A phenylalanine ringed by leucines and charged side chains marks this site on dephospho-CoA kinase from Flavobacteriales. The binder is a helical miniprotein of 64 residues. All structures and binding outcomes here come from computation, not measurement.

Target sequence: MKIIGLTGGIGSGKSTVLELFKFLGVKTYSADESAKKLVNTDPYLINLIKSSFGDNIYDKGILNSRKLSKIVFEDTEKLKLLNSIIHPAVAKDFKLFLNSNNEDYIVKEAAIIFETKSENSYDKIIFIQAPLEIRIERVMNRDNISREEVMKRINNQLDENLIIDKCDYVIRNENIEDLEDKVLSIHLDLKA

Starting binder: MTEEEIRDLFEPANFEDEEEAFIAYRLAVILQGDPDDGSDVPESFRDRVWSILQEVLRERRERQ

Co-folded model of the target and the binder:
Amino acid sequence: MKIIGLTGGIGSGKSTVLELFKFLGVKTYSADESAKKLVNTDPYLINLIKSSFGDNIYDKGILNSRKLSKIVFEDTEKLKLLNSIIHPAVAKDFKLFLNSNNEDYIVKEAAIIFETKSENSYDKIIFIQAPLEIRIERVMNRDNISREEVMKRINNQLDENLIIDKCDYVIRNENIEDLEDKVLSIHLDLKA
Amino acid sequence: MTEEEIRDLFEPANFEDEEEAFIAYRLAVILQGDPDDGSDVPESFRDRVWSILQEVLRERRERQ
């Protein structure tokens, strides 16, 4: 089973590409979504959080995220402690996800691969590009913010020219028909 | 969350290197990335948090 990383710049269409893979029957995983679920559903993780930050960090079985944020963002050691508790739980959950699937490959959503130098965690990496003006329009409409604000966010990302040569597939998201064809082509290549 | 609220989230933290900053990014997404209406708020929120974090890191480096 191959682990495929899916990443791309702001407004490049990552969610659209991910949905196209899902439409083809591909299983996908999101570490952040898993973490958000596990902190309210995994009894072992819940007990570790309570023992580290107090029983009152949970209200009727639901994590009080605002309260926990105040504690951990005021103290870098507590921030690192919480990460040390959550990270292994997510890693275990991902391993269970892999073991429960009998697929040729899965797609793992990966917002930051090259920033954390984690490219070796993936068998293959898909990078999604889109024309700058299309990315700007998408983000302006998605977030109801100015062009200037979108450009600021784009400029705070790593330069794509530094990344593309490290990726196994590059999808240029310009229109939906070409996108569907490219996703299908990659799907067939990964199943081979 | 607004940009000012996200910036205020990071202001008290004394993270000094990029590894600690990436931990702050991930935990902000996990703890604060709640959708209000069922939309795909995590992606929008991630983009906003990342941008603010990079600005904060840049400002701290300039203060040296």
């Amino acid at each position: 089973m191959k682990i495929i990383g899916l990443t791309g710049g702001i407004g490049s269409g990552k969610s659209t590409v991910l949905e196209l893979f899902k439409f083809l029957g591909v299983k996908t995983y999101s570490a952040d979504e898993s973490a958000k679920k596990l902190v309210n559903t995994d009894p072992y993780l819940i007990n570790l959080i309570k023992s580290s930050f107090g029983d009152n960090i949970y209200d009727k079985g639901i994590l009080n995220s605002r309260k926990l944020s105040k504690i951990v963002f005021e103290d870098t050691e507590k921030l690192k402690l919480l990460n040390s508790i959550i990270h292994p739980a997510v890693a275990k959950d991902f391993k269970l996800f892999l073991n429960s699937n009998n697929e040729d490959y899965i797609v793992k959503e990966a917002a930051i691969i090259f920033e954390t130098k984690s490219e070796n965690s993936y068998d293959k990496i898909i990078f999604i590009q889109a024309p700058l003006e299309i990315r700007i329009e998408r983000v302006m409409n998605r977030d109801n913010i100015s062009r200037e604000e979108v450009m600021k966010r784009i400029n705070n990302q790593l330069d794509e020219n530094l990344i593309i040569d490290k990726c196994d597939y590059v999808i240029r998201n310009e229109n939906i028909e070409d996108l569907e064809d490219k996703v299908l082509s990659i799907h067939l290549d990964l199943k081979a | 969350m607004t940009e000012e609220e996200i910036r205020d989230l990071f202001e008290p933290a004394n993270f000094e290197d990029e590894e600690e900053a990436f931990i702050a990014y991930r935990l902000a997404v996990i703890l604060q990335g709640d959708p209000d209406d069922g939309s795909d708020v995590p992606e929008s929120f991630r983009d906003r948090v990342w941008s603010i974090l990079q600005e904060v890191l840049r400002e701290r480096r300039e203060r040296q």

Each design makes a substitution in the parent, the best binder so far, and is compared with it. Substituted residues belong to the binder, and the partners they touch belong to the target.

What does Glu55Tyr do in helix 3, where the glutamate lies against the target's Lys152 and forms a salt bridge with it?

Result: A large predicted loss, so the parent stays. The tyrosine finds no stable partner, and binder Trp50 loses its hydrogen bond to the backbone of Asn156. Giving up an acid beside a lysine probably contributes.

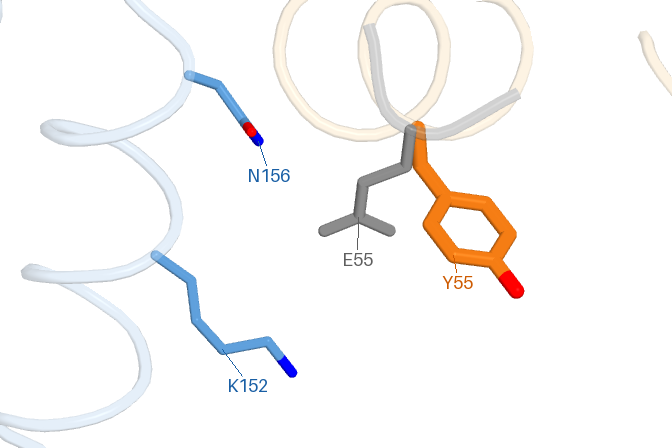
Glu55Tyr near target Lys152 and Asn156, with the old side chain gray, the new one orange and target residues blue. The close-ups each come from a single predicted structure, whose polar contacts are dashed; a bond that most other predictions lack is treated as absent in the text.

How does Pro42Arg fare at a helix 3 position that has no steady hold on the target?

Result: The design makes a predicted gain and becomes the parent. Arg42 forms salt bridges with Glu33 and Glu109, while binder Glu5 pairs with Arg66. A long, positive side chain apparently reaches acids that proline cannot use.

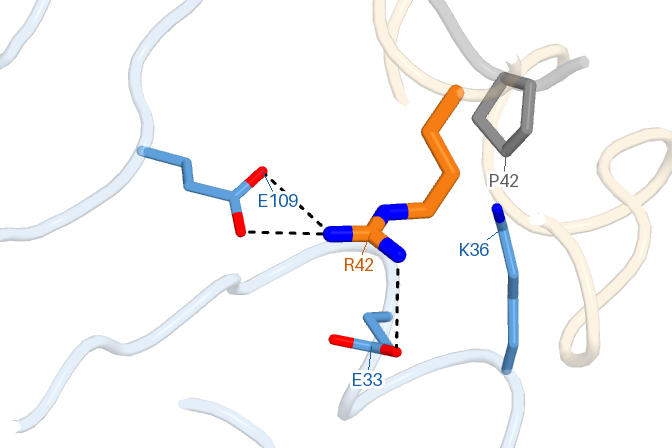
Pro42Arg with target Glu33, Lys36 and Glu109.

Leu27, in helix 2, rests against the target's Leu79, Leu82 and Asn83. What follows from Leu27Val?

Result: Predicted binding is essentially unchanged, and the parent is kept. Valine touches Phe73 and Leu79, and binder Ile30 meets Ile86. This largely hydrophobic patch seems to accept a smaller group.

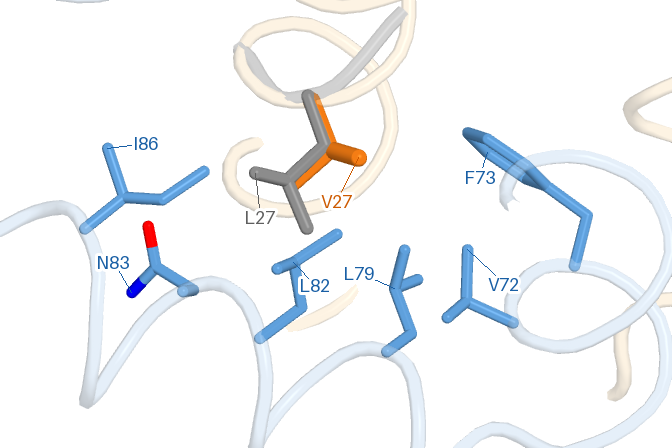
Leu27Val among target Phe73, Leu79, Leu82 and Asn83.

What about Glu43Gln, where the helix 3 acid forms a salt bridge with the target's Lys14 and hydrogen bonds with Ser15?

Result: Neither a gain nor a loss is predicted, so Glu43 stays. Glutamine keeps only contact with Lys14, but binder Ser39 now hydrogen-bonds to Ser15. The charge looks dispensable when a similar polar group takes its place.

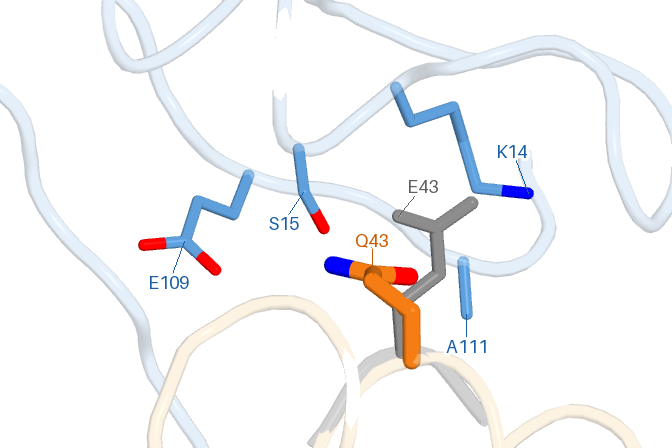
Glu43Gln beside target Lys14 and Ser15.

How does Leu27Ala compare, leaving just a methyl group where leucine meets the target's Leu79, Leu82 and Asn83?

Result: The prediction is again level with the parent, which is retained. Alanine touches only Phe73, and binder Ala13 gains a backbone hydrogen bond to that residue. Together with valine, this suggests that bulk at position 27 matters little.

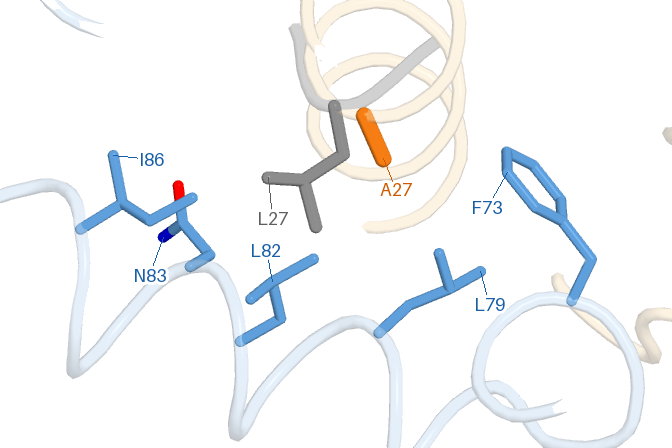
Leu27Ala with target Phe73, Leu79, Leu82 and Asn83.

Next door in helix 2, Ala28 touches the target's Phe73. What is the effect of Ala28Leu?

Result: This brings a large predicted loss and is dropped. Leucine still meets Phe73, but the binder's helix 1 loses its salt bridges from Glu3 to Arg153 and from Glu5 to Arg66. The larger side chain may crowd a close fit and displace that helix.

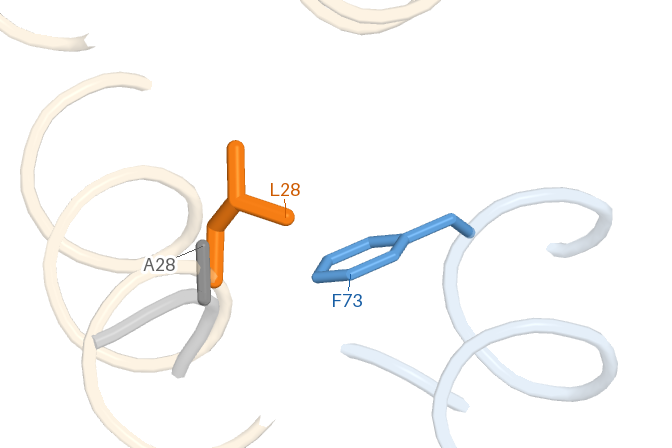
Ala28Leu against target Phe73.

What happens with Glu18Leu, which replaces a helix 2 acid paired with the target's Lys117?

Result: A predicted loss leaves the parent in place. Leucine only grazes Glu115, and binder Trp50 and Ser51 lose backbone hydrogen bonds with Asn156. A hydrocarbon is probably a poor match for this charged edge.

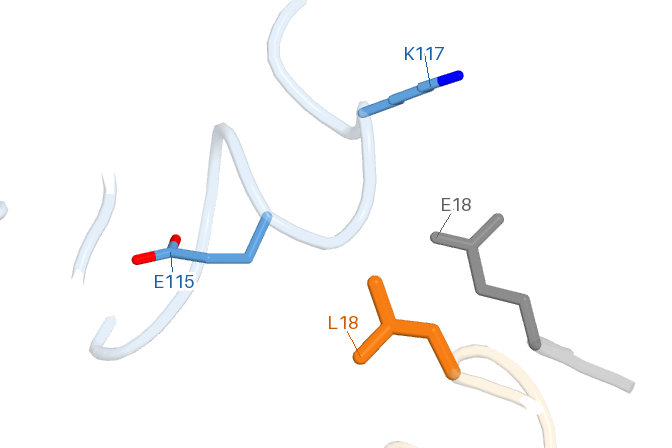
Glu18Leu near target Glu115 and Lys117.

How does Glu43Leu behave in place of the glutamate that engages the target's Lys14 and Ser15?

Result: The predicted loss is large, and the design is set aside. The binder cannot be placed reliably, so no new contacts can be read. Since glutamine is tolerated, the position likely needs polarity more than charge.

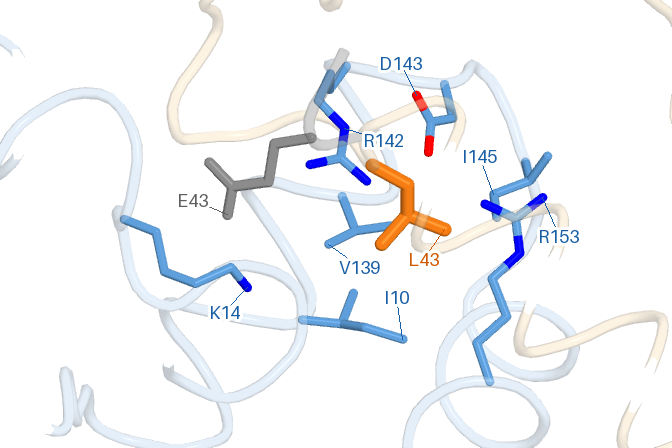
Glu43Leu laid onto the parent's pose, with target Ile10, Lys14, Arg142 and Asp143.

Ser51, in helix 3, sits against the target's Arg153 and hydrogen-bonds to Asn156 through both side chain and backbone. What does Ser51Trp change?

Result: The parent stays, as the design shows a large predicted loss. Tryptophan still touches Arg153, but the bonds to Asn156 vanish, along with that of binder Trp50. The ring is probably too big for this close polar fit.

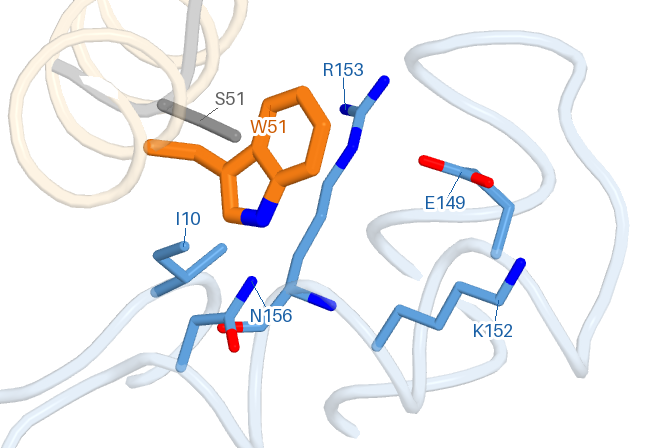
Ser51Trp among target Lys152, Arg153 and Asn156.

What comes of Ser44Arg, where the helix 3 serine touches the target's Arg142 and hydrogen-bonds to Asp143?

Result: No appreciable change is predicted, and serine is kept. Arginine lies along Arg142 without pairing with Asp143, while binder Glu43 and Arg46 add hydrogen bonds to Lys14 and Ser30. These may offset the missing bond. Trp50 also releases Asn156 here, so that change alone need not mean a loss.

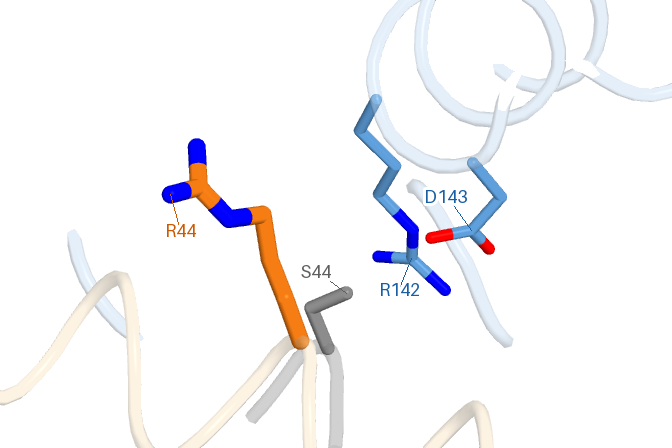
Ser44Arg beside target Arg142 and Asp143.

Gln54, in helix 3, lies against the target's Asn156. How does Gln54Phe fare?

Result: A large loss is predicted, and the substitution is discarded. The ring reaches Ile112, Glu115, Asn156 and Gln157, but the binder shifts, and its Glu3 and Glu5 lose their salt bridges. The extra local contact seems to come at the expense of the overall fit.

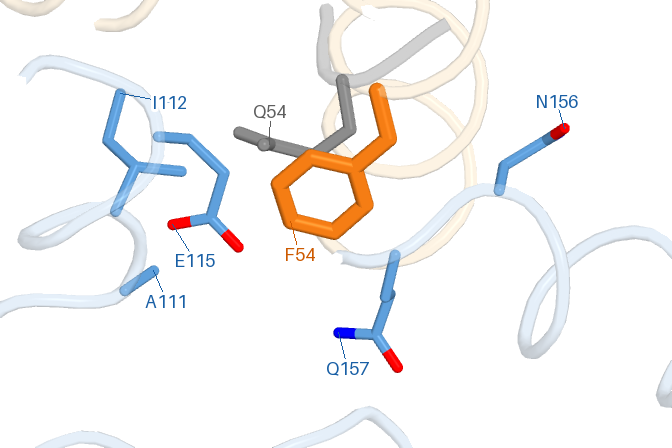
Gln54Phe, with the parent laid onto the new pose, near target Ile112, Glu115, Asn156 and Gln157.

In helix 1, Glu3 pairs with the target's Arg153 but also lies near the like-charged Glu149. What does Glu3Ile do?

Result: Glu3 remains, because the design suffers a large predicted loss. Isoleucine makes no lasting contact, and binder Glu5 parts from Arg66. The salt bridge to Arg153 may be worth more than relief from the repulsion.

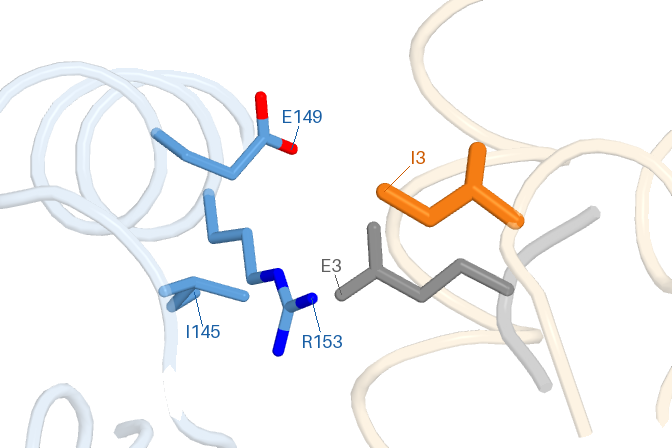
Glu3Ile near target Glu149 and Arg153.

What about the charge reversal Asp47Lys, at a helix 3 position resting on the target's Ile10?

Result: The outcome is a large predicted loss, and the parent is unchanged. Lysine keeps Ile10, pairs with Glu115 and hydrogen-bonds to the backbones of Gly8 and Ala111, yet the binder moves and its Glu3 leaves Arg153. A short acid probably suits this spot better, since Asp47 pairs with Arg142 in the starting complex.

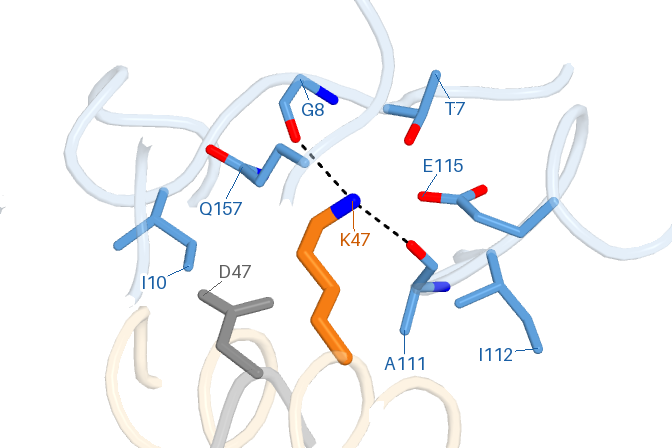
Asp47Lys with target Gly8, Ile10, Ala111 and Glu115.

Gln32, in helix 2, hydrogen-bonds to the target's Ser69. What follows from Gln32Phe?

Result: A predicted gain makes this design the parent. The ring settles against Ser65, Arg66 and Ser69, although binder Leu9, Ala28 and Leu31 give up some contact. Covering this helix surface with a flat ring apparently outweighs the hydrogen bond.

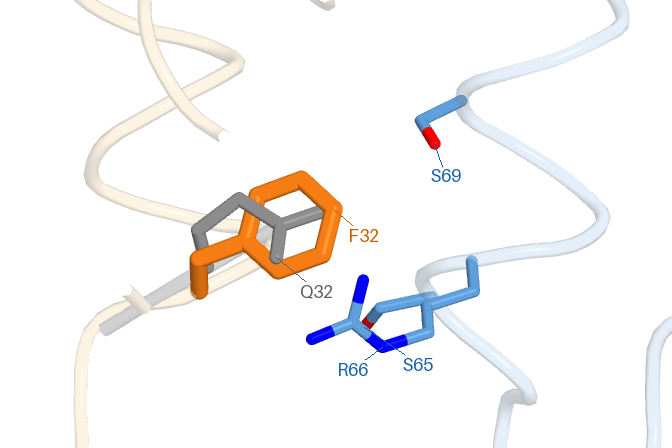
Gln32Phe against target Ser65, Arg66 and Ser69.

How does Leu31Asp fare in helix 2, where leucine touches the target's Ser65 and Ser69 and makes backbone hydrogen bonds with Lys36 and Ser65?

Result: The predicted loss is large, so Leu31 stays. Aspartate preserves the backbone bonds and adds a hydrogen bond to Ser69, while binder Leu27 leaves Asn83. The contacts alone do not explain the drop, but shielding a charge from water may be costly.

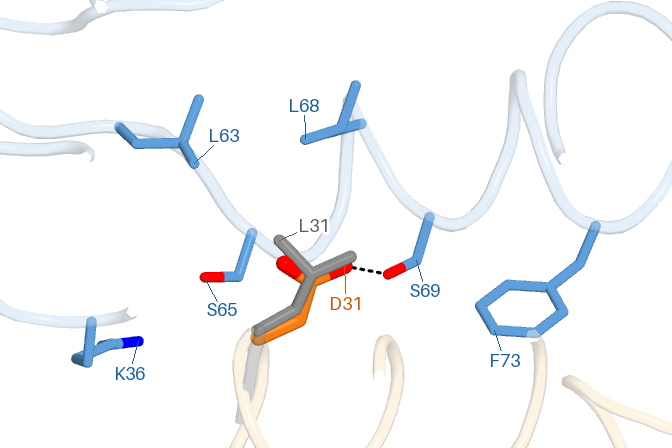
Leu31Asp among target Lys36, Ser65, Leu68 and Ser69.

The best design overall is Pro42Arg + Gln32Phe, a large predicted gain over the start, with a confidently modelled interface.

Final binder: MTEEEIRDLFEPANFEDEEEAFIAYRLAVILFGDPDDGSDVRESFRDRVWSILQEVLRERRERQ

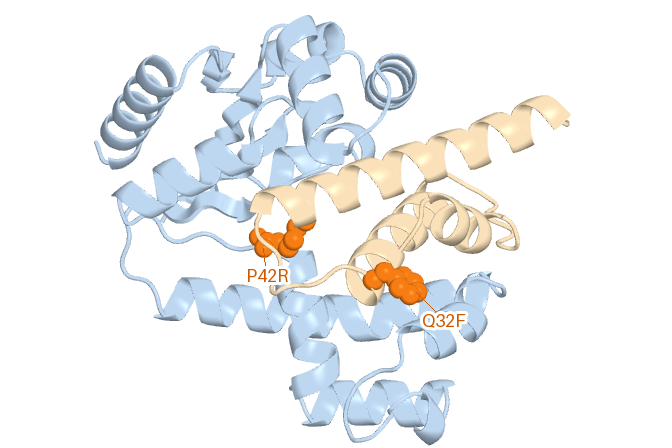
The whole final complex, with the target pale blue, the binder pale orange and the side chains of Pro42Arg + Gln32Phe as orange spheres.

For this target, the predictions favor a mostly nonpolar face on binder helix 2: an aromatic ring at 32 against the target's Ser65, Arg66 and Ser69, leucine at 31, and a small residue at 28 near Phe73. Position 27 accepts leucine, valine or alanine.

On helix 3 they favor a largely polar face: arginine at 42 for the target's Glu33 and Glu109, glutamate or glutamine at 43 by Lys14, aspartate at 47 near Arg142, and serine at 51 and glutamine at 54 beside Asn156. Position 44 takes serine or arginine. The acids at binder positions 3, 18 and 55 are worth keeping, although the salt bridge from Glu55 is absent in the final model.

The predictions argue against hydrophobic replacements for those acids or for Glu43, bulky groups at 28, 51 and 54, a positive charge at 47 and an acid at 31. They also argue against pursuing new local contacts that shift the whole binder.